User: The target is a 4Fe-4S ferredoxin from a Planctomycetota bacterium, and the binder is an antibody Fv.

Target: MARLIHDEKLCTGCRTCMMVCAVVNQGAANPKKAALRIVPHMPEPRFSAVVCNQCGHCADVCPNDAIEKRDGVYVINADNCTACYSCVDECPQNAIFTHPDMETPIKCVLCGECVQECPRSALSIAD

Starting design: VH: EVQLVESGGDLVKPGGSLKLSCAASRFTFSKHAMSWVRQTPDKRLEWVATISNKGKKKYYPDSVKGRFTISRDNAKNTLYLQMSSLRSEDTAMYYCAREDKGILDYWGQGTSVTVSS VL: DVVMTQTPLSLPVSLGDQASISCRSSQSALRKYGDLLLHWYLQKPGQSPKVLMYKASNRASGVSDRFSGSGSGTDFTLKISRVEAEDLGVYFCSQDKFVQTTFGAGTKLELK

Predicted structure:
Amino acid sequence: MARLIHDEKLCTGCRTCMMVCAVVNQGAANPKKAALRIVPHMPEPRFSAVVCNQCGHCADVCPNDAIEKRDGVYVINADNCTACYSCVDECPQNAIFTHPDMETPIKCVLCGECVQECPRSALSIAD
Amino acid sequence: EVQLVESGGDLVKPGGSLKLSCAASRFTFSKHAMSWVRQTPDKRLEWVATISNKGKKKYYPDSVKGRFTISRDNAKNTLYLQMSSLRSEDTAMYYCAREDKGILDYWGQGTSVTVSS
Amino acid sequence: DVVMTQTPLSLPVSLGDQASISCRSSQSALRKYGDLLLHWYLQKPGQSPKVLMYKASNRASGVSDRFSGSGSGTDFTLKISRVEAEDLGVYFCSQDKFVQTTFGAGTKLELK
């Protein structure tokens, strides 16, 4: 199962990945609309990432059948979503996000744009 | 205004079976998850079952799992509850309820089920 | 499992009184996205339950502003500023966890 992998040893915390994700997937230069989060651990110079591992639990808990597996990736169908947010609350990785300007939750779709744009190559897609 | 009408409640003996129906109207039934909630004679409310809007997912508490089956027919705008291996503690008023944005916003009038020798 | 504890179980009042009903949850109703998934239902005599308040403090459509809800985390309160005859009945609190809804035992608001 393909999924996004983050390597803390390479990450500098620049958050380019979050900006790219938000621009490409939401049309907004707002990193709070990204489908991943870079988490600082100050005072340590260490940055971890909250990323979806494509486990599919969100689809199991969606009472509106709005989350489908397409080409190995779990995707929220906005036409079926009623914004009950069960998927946000139940995500084991805490990797489904909300934003006040959006009804539909935000989840990684493995588009790979963050991988291509990370200046330190801290992100990759692996089986 | 949303309308939900339950039917099929009856007096049955322990070990018996019964199928409840809920006729839905005045909303797009297929876009909403639906639930059954029962009210026991002591007036306590207990969630019994939930079905996703397309019927792909069904959820039950342990108290009824394996004995009750929720289903829906979106072409007929009807919700069902098939009950089997009925026990005296299943005696209750059974309500169907619509889910919207995580809330049970509209409830029917209920149908009465009595399980007695 | 979530346990919802309501107090009092019976609340005798005179019309025009202020009334206050408490609901305590064994687990926080605060969700990761900031909502409080604590709701109030009113069951009037001979009727089915009807949503009264949702997400702790929001009144359902058509509910009088005499009703207010407050609380955070595990402790919640429903207040009625001036009780009217139409307010009589049984009040239930509930918490959603995933698709499971857990209800309190109810508080019967009745005339003295």
């Amino acid at each position: 199962m393909a999924r996004l992998i983050h390597d803390e040893k390479l990450c500098t915390g620049c958050r380019t990945c979050m900006m790219v994700c938000a621009v490409v997937n939401q049309g907004a230069a707002n990193p709070k609309k990204a489908a991943l989060r870079i988490v600082p651990h100050m005072p340590e110079p260490r940055f971890s990432a909250v990323v979806c591992n494509q486990c599919g639990h969100c689809a199991d808990v969606c009472p509106n059948d709005a989350i489908e597996k397409r080409d190995g990736v779990y995707v929220i169908n906005a036409d079926n979503c009623t914004a009950c947010y069960s998927c946000v609350d139940e995500c084991p990785q805490n990797a489904i996000f909300t934003h006040p300007d959006m009804e539909t939750p935000i989840k990684c779709v493995l588009c790979g744009e963050c991988v291509q744009e990370c200046p330190r190559s801290a992100l990759s897609i692996a089986d | 205004e949303v309308q939900l009408v339950e039917s099929g409640g009856d007096l049955v003996k322990p070990g018996g079976s019964l199928k409840l129906s809920c006729a839905a109207s005045r909303f797009t039934f297929s876009k909403h998850a639906m639930s059954w909630v029962r009210q026991t004679p002591d007036k306590r409310l207990e969630w019994v079952a939930t079905i996703s809007n397309k019927g792909k997912k069904k959820y039950y508490p342990d108290s009824v799992k394996g004995r009750f089956t929720i289903s829906r027919d979106n072409a007929k705008n009807t919700l069902y509850l098939q009950m089997s291996s009925l026990r005296s503690e299943d005696t209750a008023m059974y309500y169907c309820a619509r889910e919207d944005k995580g809330i049970l916003d509209y409830w029917g009038q209920g149908t009465s089920v009595t399980v007695s020798s | 499992d979530v346990v919802m504890t309501q107090t009092p179980l019976s609340l005798p009042v005179s019309l025009g009184d202020q009334a206050s009903i408490s609901c305590r949850s064994s687990q926080s109703a605060l969700r990761k996205y900031g909502d409080l998934l604590l709701h109030w239902y009113l069951q009037k005599p001979g009727q089915s339950p009807k949503v009264l308040m949702y997400k702790a403090s929001n009144r359902a459509s058509g509910v009088s502003d005499r009703f207010s809800g407050s609380g955070s985390g595990t402790d919640f309160t429903l207040k009625i500023s001036r009780v009217e005859a139409e307010d009589l009945g049984v009040y239930f609190c509930s918490q959603d966890k995933f698709v499971q809804t857990t209800f309190g035992a109810g508080t019967k608001l009745e005339l003295k």

Where is the site?

Reply: It covers helices and loops around Ala59 to Asp65 and Asp79 to Thr98, mixing acidic and hydrophobic side chains. All structures and outcomes here are computed, with no measured affinities behind them. H: and L: mark the binder's heavy and light chains, target residues have no prefix, and numbering is sequential along each chain.

User: Does L:Lys32Tyr bring about stronger binding than the starting design, our first baseline?

Reply: No, predicted binding weakens. In CDR-L1, the lysine rests against Asp89 and hydrogen-bonds to Asn94 and the backbones of Asp89 and Cys91. The variant cannot be placed reliably, but a rigid ring probably cannot reproduce the bonds of lysine's flexible, charged tip.

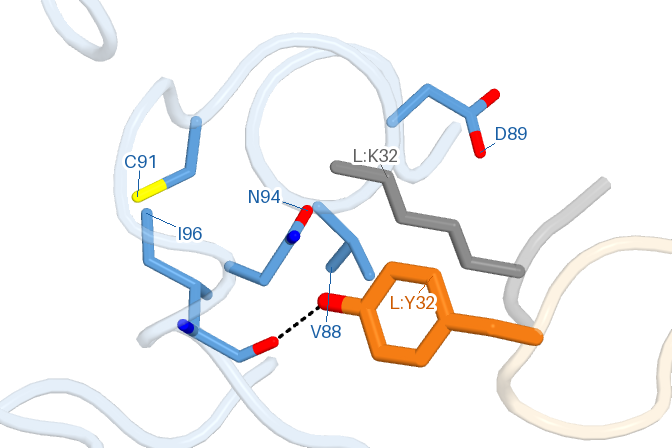
L:Lys32Tyr near Asp89, Cys91 and Asn94, with the old side chain gray, the new one orange and target residues blue. These views use one predicted model apiece and draw its polar contacts as dashes; the discussion ignores those that don't recur across predictions.

User: Where does L:Phe98Tyr with L:Val99Thr stand relative to the baseline?

Reply: Behind it, in the predictions. In CDR-L3, L:Phe98 lies against Val61 and Glu90, and L:Val99 against Pro63. The new contacts are uncertain. Each substitution adds a hydroxyl that may be costly to bury, though neither is tested alone.

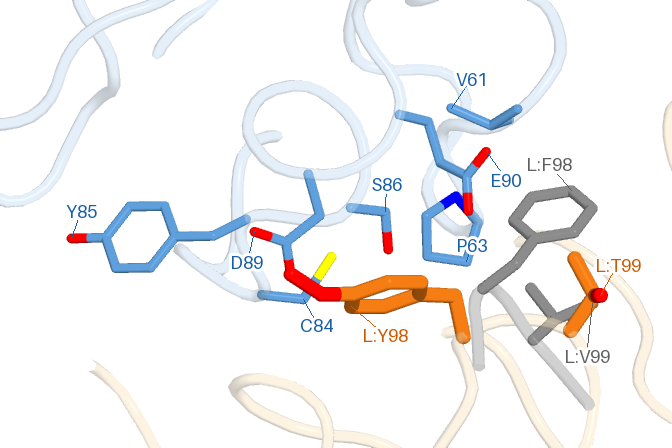
L:Phe98Tyr and L:Val99Thr with Val61, Pro63 and Glu90.

User: Does the H:Lys54Tyr variant bind more tightly or more loosely?

Reply: Much more tightly, as modelled, and it becomes the baseline. Both residues at this CDR-H2 position touch Asp65 and hydrogen-bond to it through their backbone. Neighbouring H:Asn53, however, gains hydrogen bonds to Asn64 and Asp65, so the ring may help by settling the loop against the target.

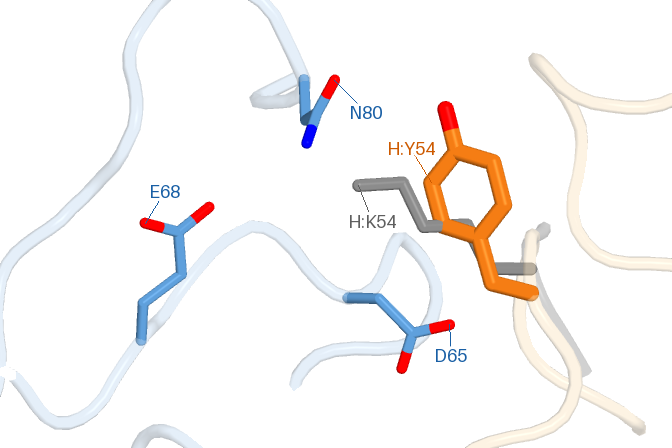
H:Lys54Tyr with Asp65, Glu68 and Asn80.

User: I'm curious whether H:Asn53Arg leaves the target bound more firmly.

Reply: No, less firmly, by prediction. Arginine keeps the asparagine's bonds to Pro63 and Asn64 and reaches Asn80, but its backbone no longer bonds to Asp65. The compact amide seems to suit this turn better, despite its shorter reach.

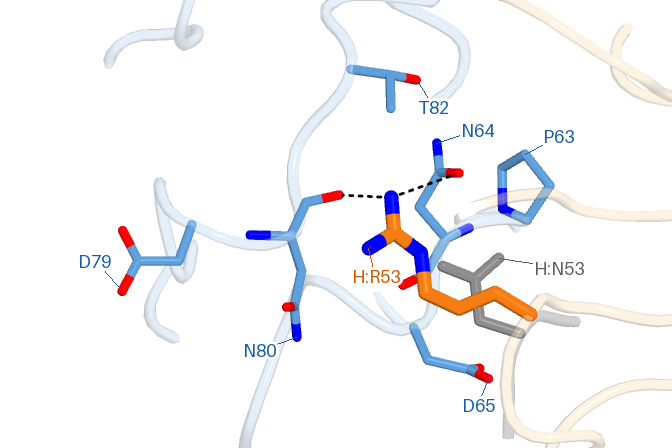
H:Asn53Arg with Pro63, Asn64, Asp65 and Asn80.

User: Does L:Tyr33Gly strengthen binding?

Reply: No, computed binding weakens. This CDR-L1 tyrosine lies against Tyr85 and Val88, whereas glycine only grazes Asp89. Removing the side chain probably uncovers that hydrophobic patch and may loosen the loop.

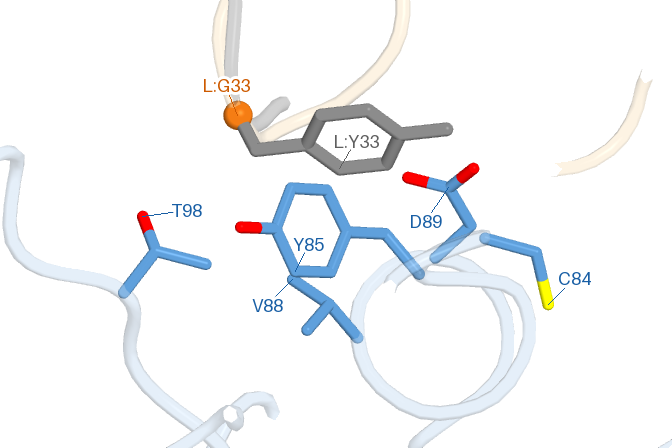
L:Tyr33Gly with Tyr85, Val88 and Asp89.

User: Where does H:Lys101Arg stand against the baseline?

Reply: About level in predicted binding, so lysine stays. In the baseline, this CDR-H3 lysine just brushes Thr82 and Cys84. Arginine keeps the positive charge and sits more fully against Thr82, with no evident benefit.

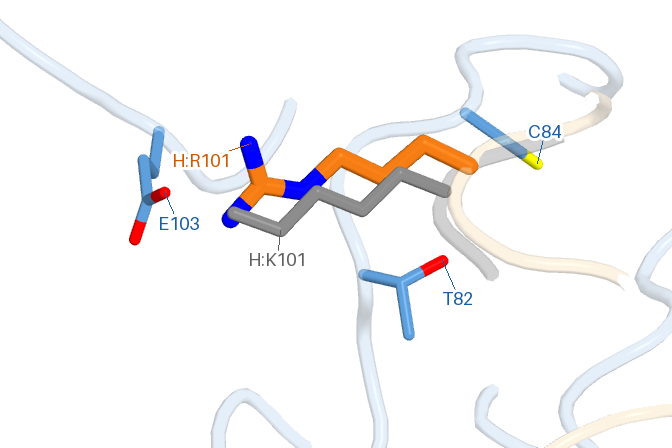
H:Lys101Arg with Thr82, Cys84 and Glu103.

User: Is binding tighter or looser with H:Ala33Leu?

Reply: Far looser, the predictions say. The alanine's methyl group, in CDR-H1, sits against Pro63. No dependable structure emerges for the variant, but a plausible inference is that leucine is too bulky for the space.

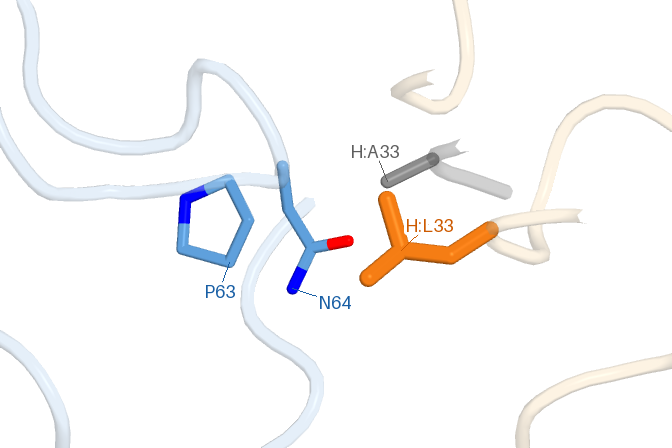
H:Ala33Leu with Pro63 and Asn64.

User: Do H:Asn53Arg and L:Tyr33Asn together hold the target more firmly?

Reply: No, less firmly, as computed. Arginine again reaches Asn80 and gives up the backbone bond to Asp65. L:Asn33 keeps contact with Tyr85 but exchanges Val88 for Thr98, while L:Lys32 loses a hydrogen bond to Val88 and gains one to Asp89. Since the arginine is unfavorable alone, this step leaves the effect of L:Asn33 unclear.

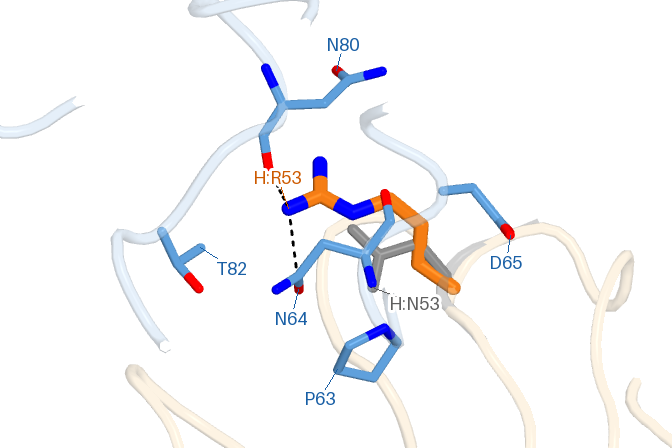
H:Asn53Arg with Asn64, Asp65 and Asn80.

User: Does L:Arg31Lys with L:Tyr33Val bring stronger binding?

Reply: No, predicted binding roughly matches the baseline, and neither is kept. L:Lys31 still touches Asp89 but lacks the arginine's salt bridge, while the backbone of L:Lys32 gains a bond to Asp89. Valine covers Tyr85 and Val88 as tyrosine does. A smaller hydrophobic group may suffice there, although the two substitutions could be offsetting each other.

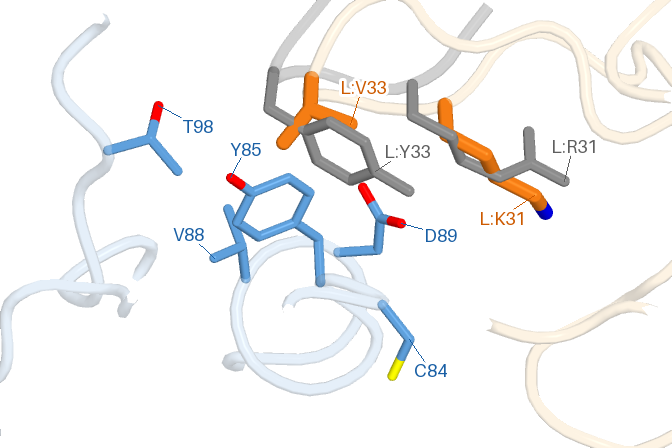
L:Arg31Lys and L:Tyr33Val with Tyr85, Val88 and Asp89.

User: How does H:Lys101Leu compare with the baseline?

Reply: It falls far behind in the predictions, with no trustworthy bound arrangement. The lysine's faint contacts with Thr82 and Cys84 do not explain so large a loss. Arginine is tolerated, and the starting model has a salt bridge from this lysine to the target's Glu103, so positive charge may be what matters.

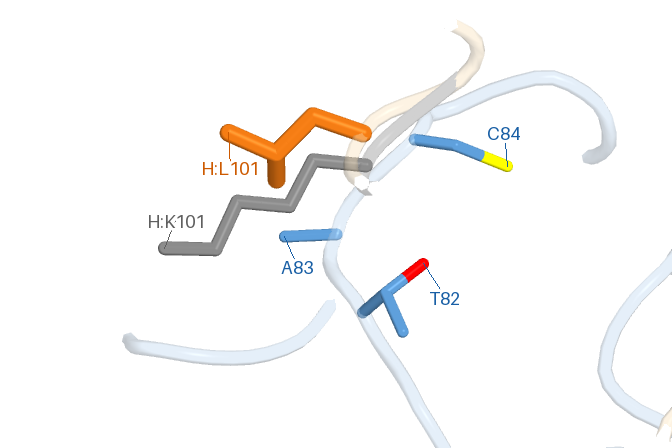
H:Lys101Leu with Thr82, Ala83 and Cys84.

User: Does the variant with H:Asp100Tyr and H:Gly102Asn bind more tightly or more loosely?

Reply: Far more tightly, by prediction, and both join the baseline. The aspartate has no lasting target contact, whereas tyrosine rests on Thr82. The glycine only skims Cys84, whereas asparagine hydrogen-bonds to its backbone and to Ser86. L:Tyr33 also gains a bond to the Cys84 backbone, and L:Lys32 trades its Val88 bond for bonds to Asp89 and Cys91.

Fuller contact from CDR-H3 probably helps, as may removing a negative charge near an acidic site, but neither substitution can be credited alone.

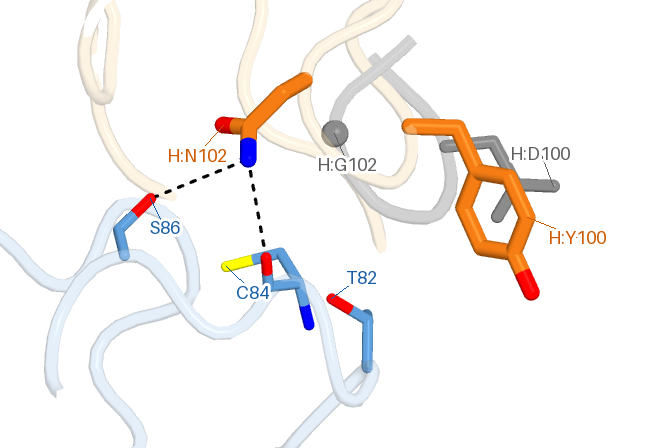
H:Asp100Tyr and H:Gly102Asn with Thr82, Cys84 and Ser86.

User: I wonder whether H:Lys58Thr with L:Tyr33Val leaves the target more firmly bound.

Reply: Yes, more firmly, as modelled, and both carry forward. In CDR-H2, neither H:Lys58 nor H:Thr58 touches the target consistently. Valine keeps Tyr85 and Val88 but drops the tyrosine's Cys84 bond and Asp89 contact. L:Arg31 gives up its Asp89 salt bridge, bonds to the Cys84 backbone and lies against Tyr85. The smaller valine may make room for that arginine, though an indirect contribution from the threonine remains possible.

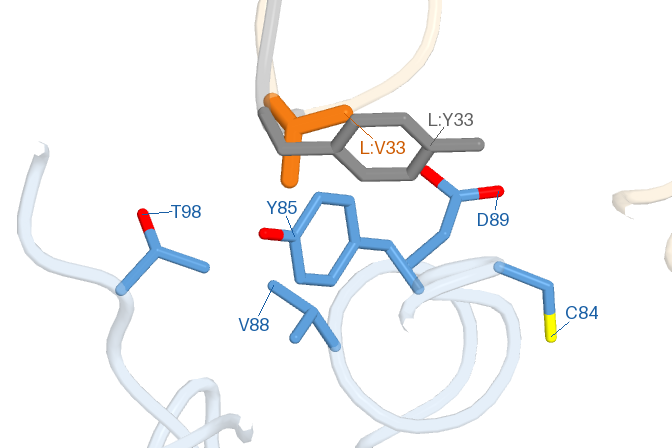
L:Tyr33Val with Cys84, Tyr85, Val88 and Asp89.

User: Does H:Ala33Leu with L:Gln100Pro give stronger binding?

Reply: No, predicted binding weakens greatly. Leucine touches Asn64 as well as Pro63, but H:Ser52 loses its Pro63 contact, and H:Asn53 loses bonds to Pro63 and Asn64. New bonds from H:Tyr54 to Asn80 and from H:Lys57 to Ala59 and Cys62 apparently do not compensate. This fits leucine crowding CDR-H2. Neither L:Gln100 nor L:Pro100 makes a stable target contact, but proline could also alter CDR-L3.

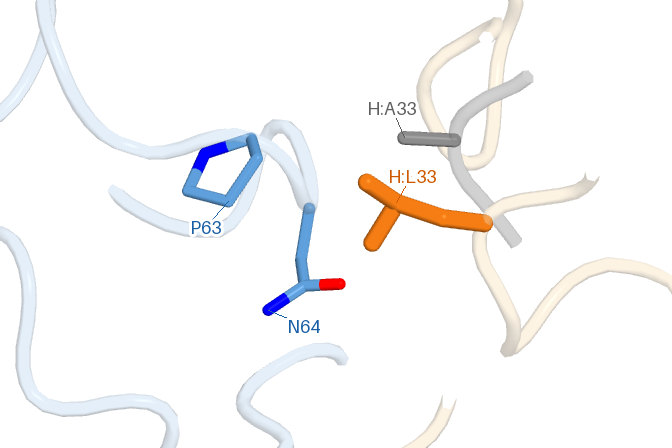
H:Ala33Leu beside Pro63 and Asn64.

User: Where does H:Asn102Gln with L:Val33Gly stand?

Reply: Behind the baseline in computed binding. Glutamine keeps the Ser86 bond and adds one to the Cys84 backbone, which asparagine no longer makes in this baseline, and H:Lys101 gains contact with Cys84. Glycine's backbone bonds to Asp89, but the valine's contacts with Tyr85 and Val88 disappear, and L:Arg31 lets go of Cys84 and Tyr85. That echoes the earlier glycine step, although the glutamine's share is unknown.

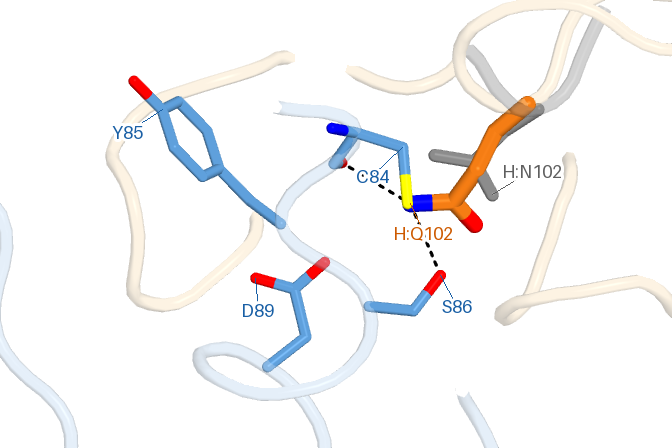
H:Asn102Gln with Cys84, Tyr85 and Ser86.

User: Which design is best overall?

Reply: The one carrying H:Lys54Tyr, H:Lys58Thr, H:Asp100Tyr, H:Gly102Asn and L:Tyr33Val. It is predicted to bind far better than the start, and its interface is modelled with confidence.

Final design: VH: EVQLVESGGDLVKPGGSLKLSCAASRFTFSKHAMSWVRQTPDKRLEWVATISNYGKKTYYPDSVKGRFTISRDNAKNTLYLQMSSLRSEDTAMYYCAREYKNILDYWGQGTSVTVSS VL: DVVMTQTPLSLPVSLGDQASISCRSSQSALRKVGDLLLHWYLQKPGQSPKVLMYKASNRASGVSDRFSGSGSGTDFTLKISRVEAEDLGVYFCSQDKFVQTTFGAGTKLELK

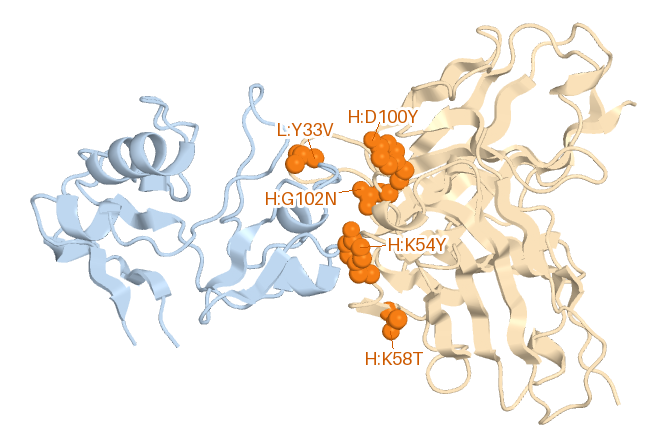
The final complex, with the target pale blue, the binder pale orange and side chains that differ from the start as orange spheres.

User: What does this target want from a binder?

Reply: Around Pro63 to Asp65, the predictions favor a close fit: small H:Ala33, compact hydrogen-bonding H:Asn53 and aromatic H:Tyr54, with nonpolar L:Phe98 and L:Val99 over Val61 and Pro63.

Along Thr82 to Ser86, they favor aromatic H:Tyr100 and the amide of H:Asn102, tested as a pair, flanking a positive residue at H:101. Further along, they favor L:Lys32 bonding to Asp89, Cys91 and Asn94, and a hydrophobic side chain at L:33 over Tyr85 and Val88, where valine appears sufficient alongside L:Arg31.

They argue against leucine at H:33 or H:101, arginine at H:53, tyrosine at L:32, glycine at L:33, and hydroxyls added together at L:98 and L:99. Extra contacts seem to offer little when they disturb the fit around Pro63 or uncover the Tyr85 patch.